# Shaping a minibinder against a polyketide cyclase

A phenylalanine in a loop stands out at this site on an actinomycete polyketide cyclase. It belongs to a hydrophobic patch of methionine and isoleucine side chains, bordered by acidic residues.

Target sequence: MWEYEYSAETSVSPEALWNSWSNPELWIEWNDGIEKFELDGPFAVGTSFRMTVPGGDTVELRFVEIETGSLWVDVMTGDGFDVRTEHRLTALEDGRTRVTYRTEITGTAADSIGPEIGPEITADFPDVVNNLIAHAGR

Starting binder, 67 residues: EEEEEEDTEEDRAVLERVLSSFRKAKAKGKSKRPPLLLLLKLAKEHGISLSKLKRFIREIKREFFGR

Here is the predicted structure of the unmutated complex.
């Protein structure tokens, strides 16, 4: 298994953060890696979505877990491995919220392929999290 | 395995499509990361072996980082 996570802590409310995540039509406003976004149904487990990246091609992912207000998880399935990314809000005792992005690459090929792709897939997590916080805090 | 797999015309087309997408994004000043998610998607769809996929990943990284 290959894994990586990034967290940042913010005074932005968990409700505002969740609203930025649970309205995918807003993602292009704060996620610089997305030129277009297509959702095949509601923001719900089992729904597939496609992101158009710079250059015009699309990547397809699927929602596999959603806990309203706290967690959503997507998966991109490869041959012999899955790329699973968790997006979590954790309430802190001081009233702040921790935003966590965590990617796990699993499967029979994960130890071989994970070091090759994992660092590149997760390299933008600090920027994406900061942009999410800025967007939700507006 | 005992012998190195030969790239098919379809294998090369997958790699070229990903590189073309990257070159278009780079020309627009919008290249942020190597397009590895796109490569992974197309490799699964076209049945590209793990060893070819790893080589293609390295070729894309080479072009992205200018090595």
């Amino acid at each position: 298994m290959w894994e990586y996570e990034y967290s940042a802590e913010t005074s932005v409310s968990p409700e505002a953060l969740w609203n930025s995540w649970s309205n995918p039509e807003l993602w292009i406003e704060w996620n610089d890696g997305i030129e277009k976004f297509e959702l095949d149904g509601p923001f719900a487990v089992g729904t597939s979505f496609r992101m158009t990246v710079p250059g015009g091609d699309t990547v397809e992912l699927r929602f596999v877990e959603i806990e309203t207000g706290s967690l959503w998880v997507d998966v991109m399935t490869g041959d012999g491995f899955d790329v699973r990314t968790e997006h979590r809000l954790t309430a802190l005792e001081d009233g702040r919220t921790r935003v966590t992005y965590r990617t796990e690459i699993t499967g029979t090929a994960a130890d071989s392929i994970g070091p090759e792709i994992g660092p590149e897939i997760t390299a933008d997590f600090p920027d994406v999290v900061n942009n999410l916080i800025a967007h939700a805090g507006r | 395995e005992e012998e190195e797999e030969e790239d098919t015309e379809e294998d090369r087309a997958v790699l070229e499509r990903v590189l073309s997408s990257f070159r278009k994004a780079k020309a627009k000043g919008k290249s942020k990361r190597p397009p590895l998610l796109l490569l992974l998607k197309l490799a699964k769809e076209h049945g590209i072996s793990l060893s070819k996929l790893k080589r293609f990943i390295r070729e894309i990284k080479r072009e992205f980082f200018g090595r």

All structures and binding changes here are computed predictions, not experimental observations.

The binder's second and third helices cover the patch around target Phe81, while its first helix lies near target Pro54. Each variant makes substitutions in the current lead, initially the starting binder, and is compared with it.

## Lys54Phe + Lys61Asp + Phe65Lys

Problem: Is Lys54Phe + Lys61Asp + Phe65Lys predicted to bind better or worse than the current lead?

Solution: Worse, and the model cannot place it reliably. In the lead's third helix, Lys54 hydrogen-bonds to target Ser112, Lys61 to the backbone of target Glu116, and Phe65 rests against target Glu120. Aspartate near these glutamates may be repelled, but no single substitution can be blamed.

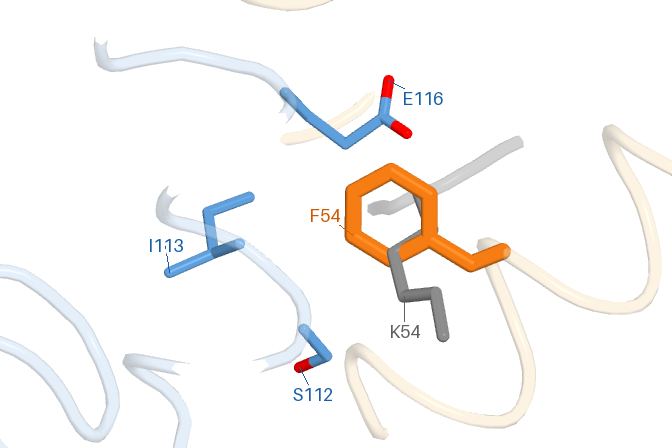
Lys54Phe near target Ser112, Ile113 and Glu116, with the old side chain gray, the new one orange and target residues blue. In every panel, a dashed line is a polar contact in that particular model; some don't hold up in repeat predictions, and the text doesn't count them.

## Leu40Trp

Problem: Does Leu40Trp leave the target bound more firmly in the model?

Solution: No, less firmly, with no dependable binding pose. Leu40, in the second helix, sits against target Met76, Phe81 and Ile117. Tryptophan is probably too bulky for that space.

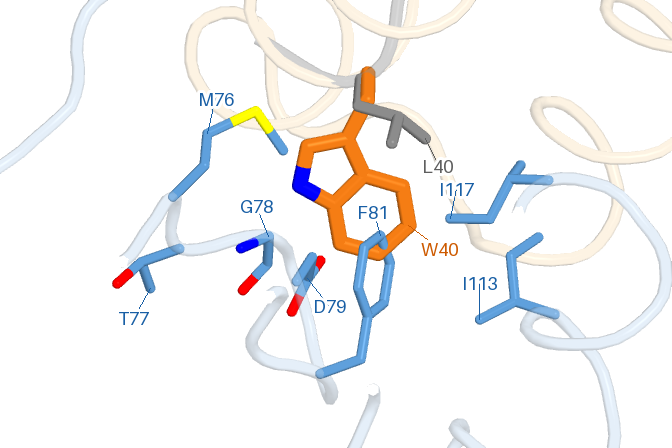
Leu40Trp laid onto the earlier design's pose, near target Met76, Phe81 and Ile117.

## Leu53Met + Arg58Tyr + Lys61Ile

Problem: Imagine a version differing only by Leu53Met + Arg58Tyr + Lys61Ile. How would its predicted affinity compare?

Solution: It is lower, and the binder's placement is uncertain. The lead's Leu53 touches target Phe81 and Ile113, while Arg58 forms a salt bridge with target Glu116. Removing both that charge and Lys61 may suit this acidic helix poorly, though methionine could also contribute.

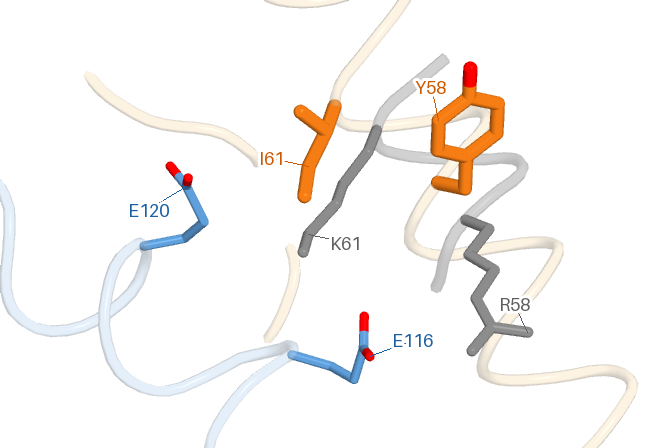
Lys61Ile and Arg58Tyr near target Glu116 and Glu120.

## Leu40Phe

Problem: Should we expect better or worse binding from Leu40Phe?

Solution: Worse, again without a trustworthy pose. Like tryptophan, phenylalanine brings a rigid ring to the space between target Met76, Phe81 and Ile117. Hydrophobicity alone seems insufficient here.

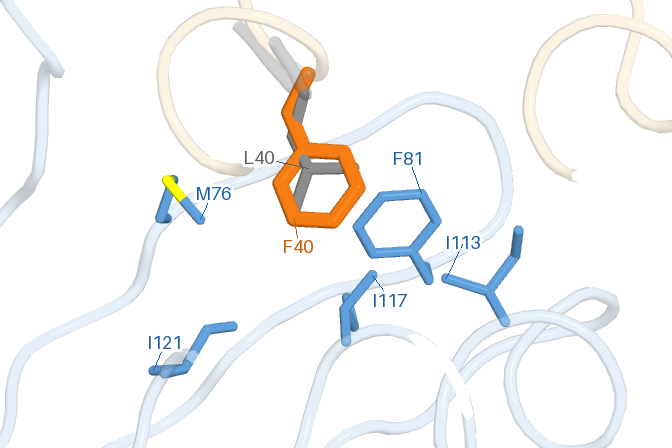
Leu40Phe near target Met76, Phe81 and Ile117.

## Ile48Glu

Problem: Is the modelled hold on the target firmer with Ile48Glu?

Solution: No, it is weaker, and the model settles on no clear arrangement. Ile48, in the loop between the second and third helices, has no consistent target contact to explain this. A charge here might disturb the binder's own fold.

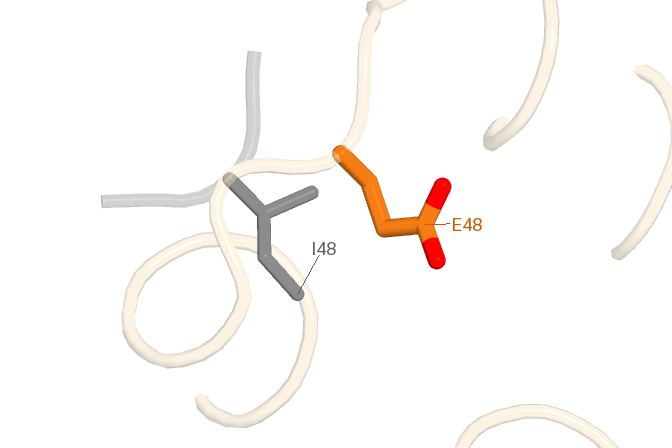
Ile48Glu, with no target residue close enough to draw.

## Leu40Ile

Problem: Suppose only Leu40Ile changes. What happens to predicted affinity?

Solution: It is far higher, and this variant becomes the current lead. Isoleucine meets the same target residues: Met76, Phe81 and Ile117. It matches leucine in size but branches nearer the backbone, so a better fit is plausible. Elsewhere, binder Lys28 takes over from Lys30 in pairing with target Glu35, Lys24 reaches target Pro54 and Gly55, and Lys32 leaves target Asp32.

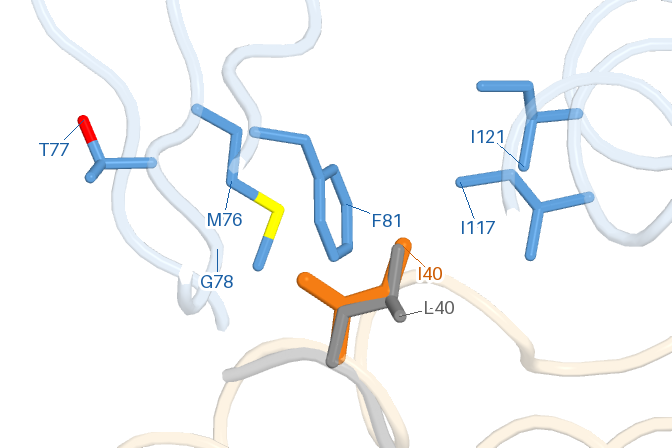
Leu40Ile near target Met76, Phe81 and Ile117.

## Ser21Val

Problem: Does Ser21Val improve or reduce predicted binding?

Solution: Neither, so the lead stays. In the first helix, serine's hydrogen bond to the backbone of target Pro54 gives way to valine's contact with target Gly55 and Gly56. The exchange appears roughly even.

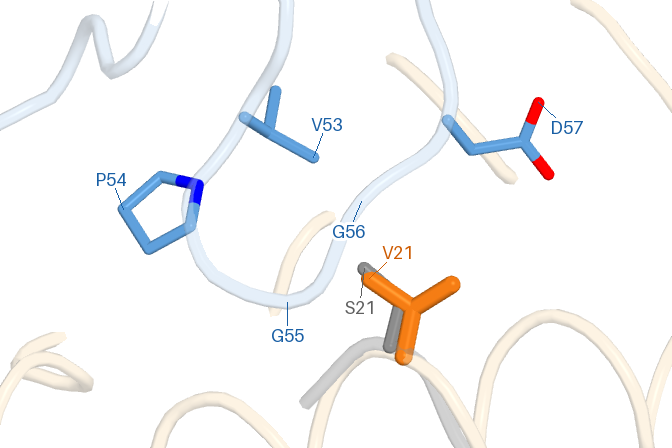
Ser21Val near target Pro54, Gly55 and Gly56.

## Leu53Thr

Problem: Would Leu53Thr be expected to grip the target more firmly?

Solution: No, less firmly. Leucine reaches target Phe81 and Ile113, whereas threonine only grazes Ile113. It is probably too short and polar for this patch. The binder's first helix also loses contacts with target Pro54 and Gly55.

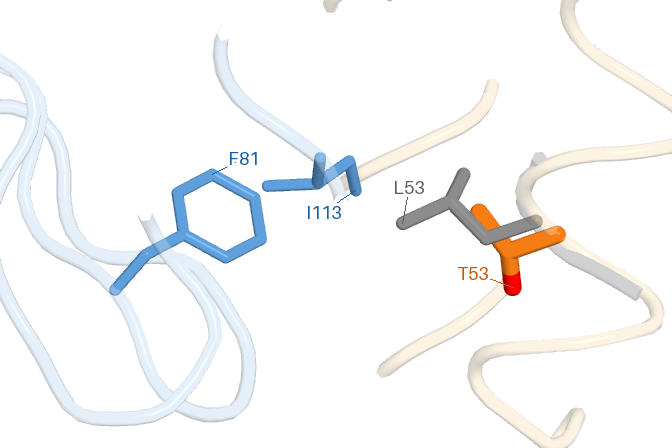
Leu53Thr near target Phe81 and Ile113.

## Ser21Ala + Ala25Tyr + Leu50Glu

Problem: Picture Ser21Ala + Ala25Tyr + Leu50Glu together. How does computed affinity compare?

Solution: It is higher, and all three enter the lead. Ala21 gives up serine's hydrogen bond, while the larger Tyr25 keeps contact with target Pro54 and adds Gly33. In the third helix, Glu50 retains leucine's contacts with target Ala109 and Ile113 and hydrogen-bonds to Ser112. Binder Ser31 and Arg33 also gain hydrogen bonds to target Asp124 and Thr85, respectively. The credit cannot be divided.

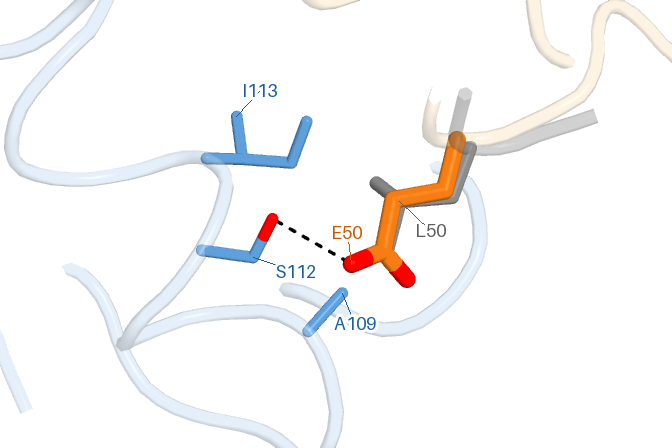
Leu50Glu near target Ala109, Ser112 and Ile113.

## Lys24His

Problem: Is predicted binding better or worse with Lys24His?

Solution: About the same, and the lead keeps lysine. Both side chains lie against target Pro54, a contact that should need no charge.

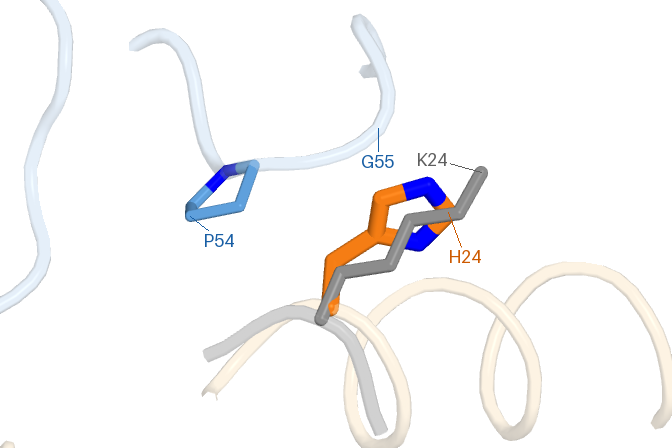
Lys24His near target Pro54 and Gly55.

## Arg67His

Problem: Does Arg67His tighten the modelled complex?

Solution: No, it holds about as firmly, and arginine stays. The binder's terminal arginine has no lasting target contact in this lead. Histidine hydrogen-bonds to target Glu120, apparently to little benefit.

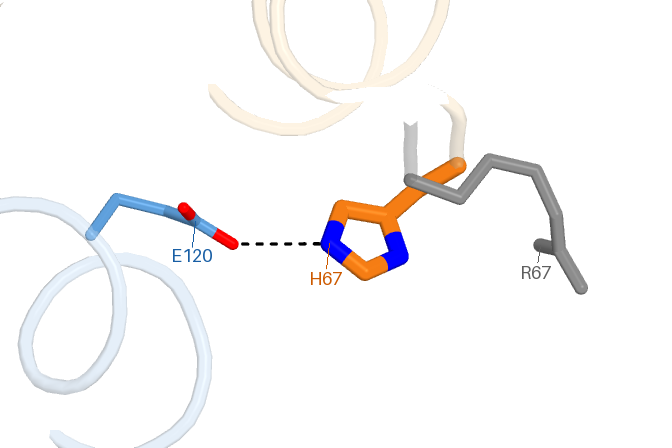
Arg67His near target Glu120.

## Lys32Leu

Problem: If Lys32Leu is the only difference, where does predicted affinity land?

Solution: Higher, making this the current lead. Neither side chain at this loop position touches the target consistently, so the effect is probably indirect. Nearby, binder Lys30 regains its salt bridge with target Glu35, and Pro34 shifts from target Ile34 to Gly33. Leucine may change how the loop sits.

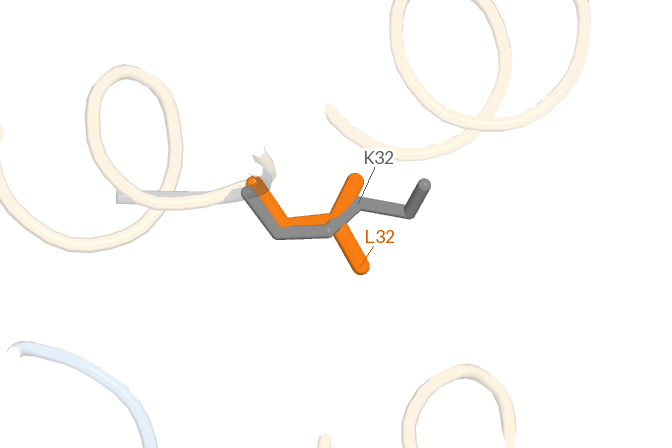
Lys32Leu, with no target residue near enough to show.

## Lys28Leu

Problem: Should Lys28Leu bind better or worse, according to the model?

Solution: Neither, and it is not carried forward. Lysine's salt bridge from the first helix to target Glu35 becomes a faint touch. Binder Lys30 also pairs with that glutamate, which may cushion the loss.

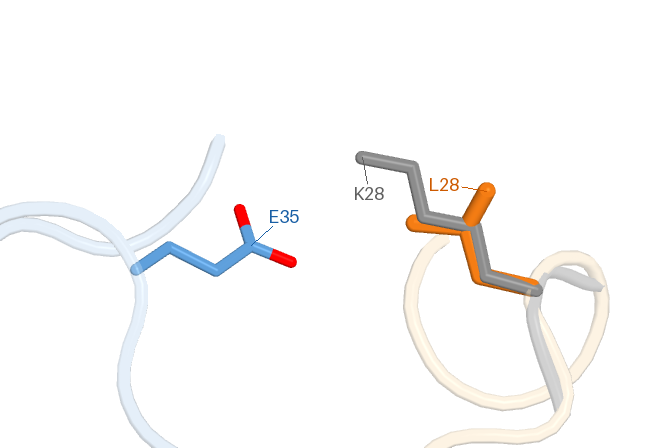
Lys28Leu near target Glu35.

## Arg67Phe

Problem: Is the target predicted to be held more firmly with Arg67Phe?

Solution: No, less firmly. In the current lead, Arg67 forms a salt bridge with target Glu120, whereas phenylalanine finds no regular partner. Binder Lys61 also loses its salt bridge with target Glu116. Given histidine's earlier result, this position seems to prefer a polar side chain.

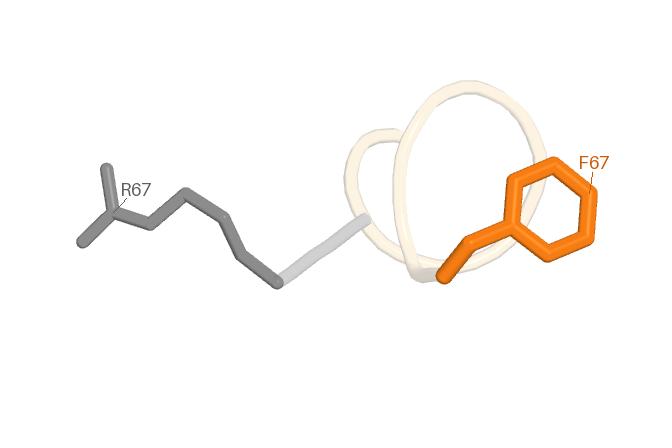
Arg67Phe, with the old binder laid onto the new pose and no target residue close enough to draw.

## Phe22Leu + Pro34Asn + Leu38Asn

Problem: Consider Phe22Leu + Pro34Asn + Leu38Asn. How would its expected affinity compare?

Solution: It is comparable, so the lead stands. Position 22 stays off the interface. In the second helix, Asn34 replaces proline's contact at target Gly33 with a backbone hydrogen bond and reaches Met51. Asn38 keeps leucine's contacts with target Asp57 and Val59 and hydrogen-bonds to Asp57. These gains may be offset as binder Leu36 loses target Ile117 and Leu37 loses target Leu61.

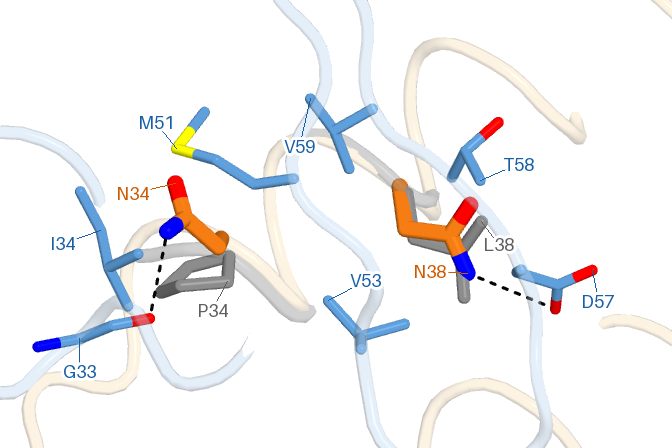
Leu38Asn and Pro34Asn near target Gly33, Met51, Asp57 and Val59.

## Leu38Asn + Ile60Val + Phe65Trp

Problem: Does Leu38Asn + Ile60Val + Phe65Trp raise or lower predicted binding?

Solution: It lowers it. Asn38 again hydrogen-bonds to target Asp57, but now misses Val59. Position 60 makes no persistent target contact, and Trp65 hydrogen-bonds to target Glu120 where phenylalanine rested against it. The binder's first helix loses several contacts. The culprit is unclear, but new hydrogen bonds evidently guarantee no gain.

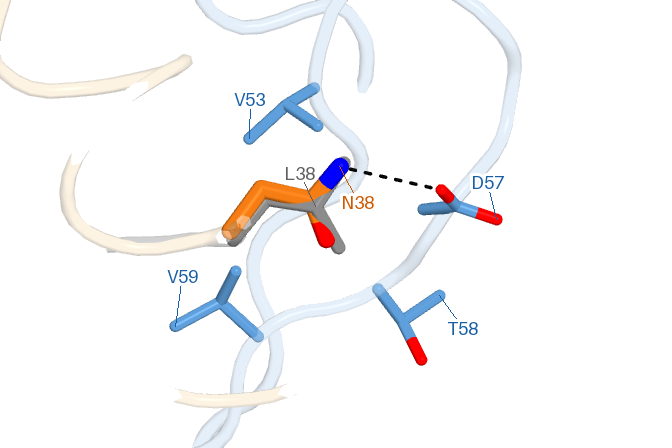
Leu38Asn near target Val53, Asp57 and Val59.

## Lys24Thr

Problem: Would Lys24Thr give a firmer hold in the model?

Solution: No, an equally firm one, and lysine remains. Threonine preserves the contact with target Pro54, as histidine did, suggesting a tolerant position.

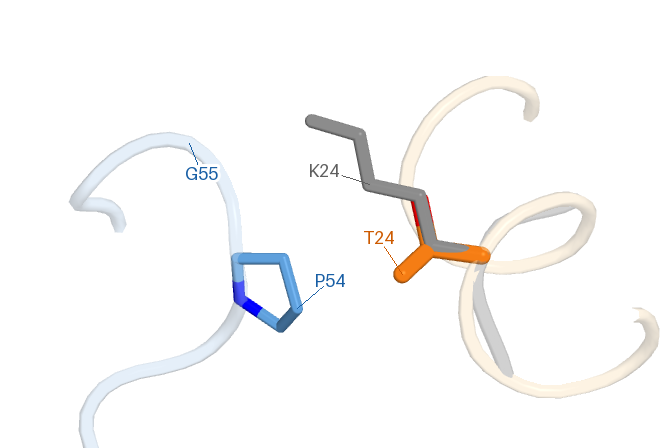
Lys24Thr near target Pro54 and Gly55.

## Lys28Gln

Problem: Imagine changing only Lys28Gln. How does predicted affinity respond?

Solution: It is roughly unchanged, so the lead is kept. Neutral glutamine merely brushes target Glu35. As with leucine, lysine's salt bridge appears dispensable.

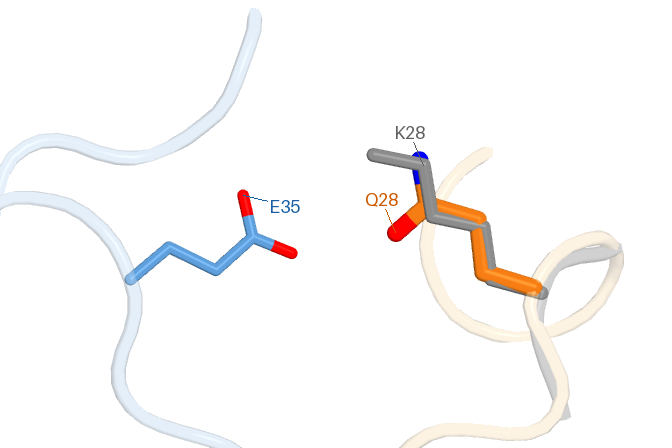
Lys28Gln near target Glu35.

## Leu36Met + Leu37Trp + Glu50Met

Problem: Is Leu36Met + Leu37Trp + Glu50Met expected to bind better or worse?

Solution: Worse, so it is set aside. In the second helix, Met36 loses leucine's contact with target Ile117, and Trp37 keeps target Val59, Leu61 and Met76 but loses Ile121. Met50 cannot make glutamate's hydrogen bond to target Ser112, and binder Arg33 loses its bond to target Thr85. Any of these losses could contribute.

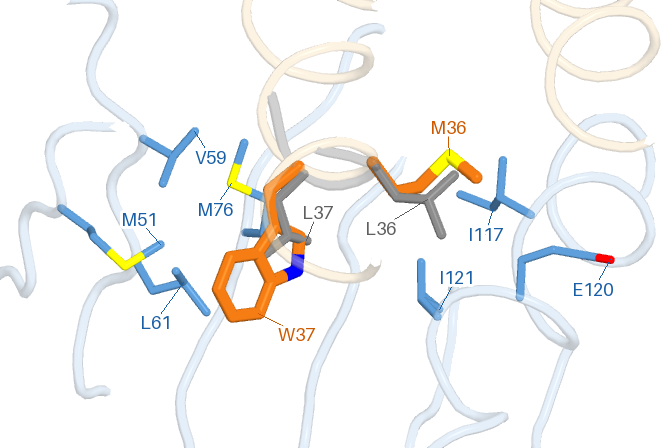
Leu37Trp and Leu36Met near target Met76, Ile117 and Ile121.

## What this target wants from a binder

The best design carries Ser21Ala + Ala25Tyr + Lys32Leu + Leu40Ile + Leu50Glu. It is predicted to bind far better than the starting binder, with a confidently modelled interface.

Final sequence: EEEEEEDTEEDRAVLERVLSAFRKYKAKGKSLRPPLLLLIKLAKEHGISESKLKRFIREIKREFFGR

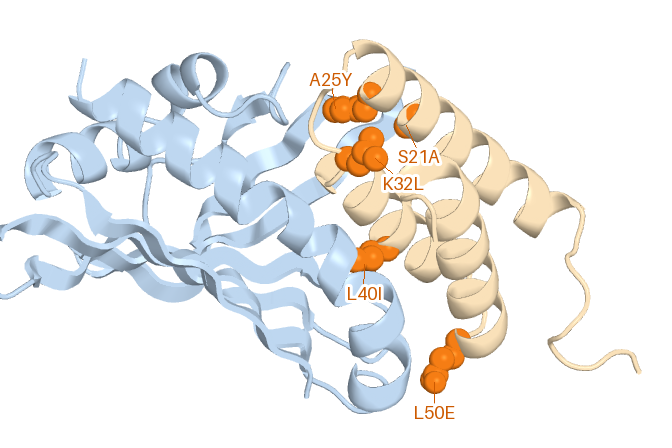
The final complex, with the target pale blue, the binder pale orange and side chains that differ from the start as orange spheres.

The predictions favor an aliphatic center. Binder position 40 does best with isoleucine against target Met76, Phe81 and Ile117, and leucine at 53 covers target Phe81 and Ile113. Leucines at 36 and 37 extend the patch to target Ile121, though they were only changed in combination.

Around that center, the favored design offers positive and polar side chains: Lys41 to target Glu60, Arg58 and Lys61 to target Glu116, Arg67 to target Glu120, and Lys30 to target Glu35. The predictions also favor leucine over lysine at 32, and Ala21, Tyr25 and Glu50 as a set. Positions 24 and 28 appear forgiving.

The predictions argue against aromatic rings at 40, threonine at 53, glutamate at 48 and phenylalanine at 67. More tentatively, they discourage stripping positive charge from the third helix where it faces the target's glutamates.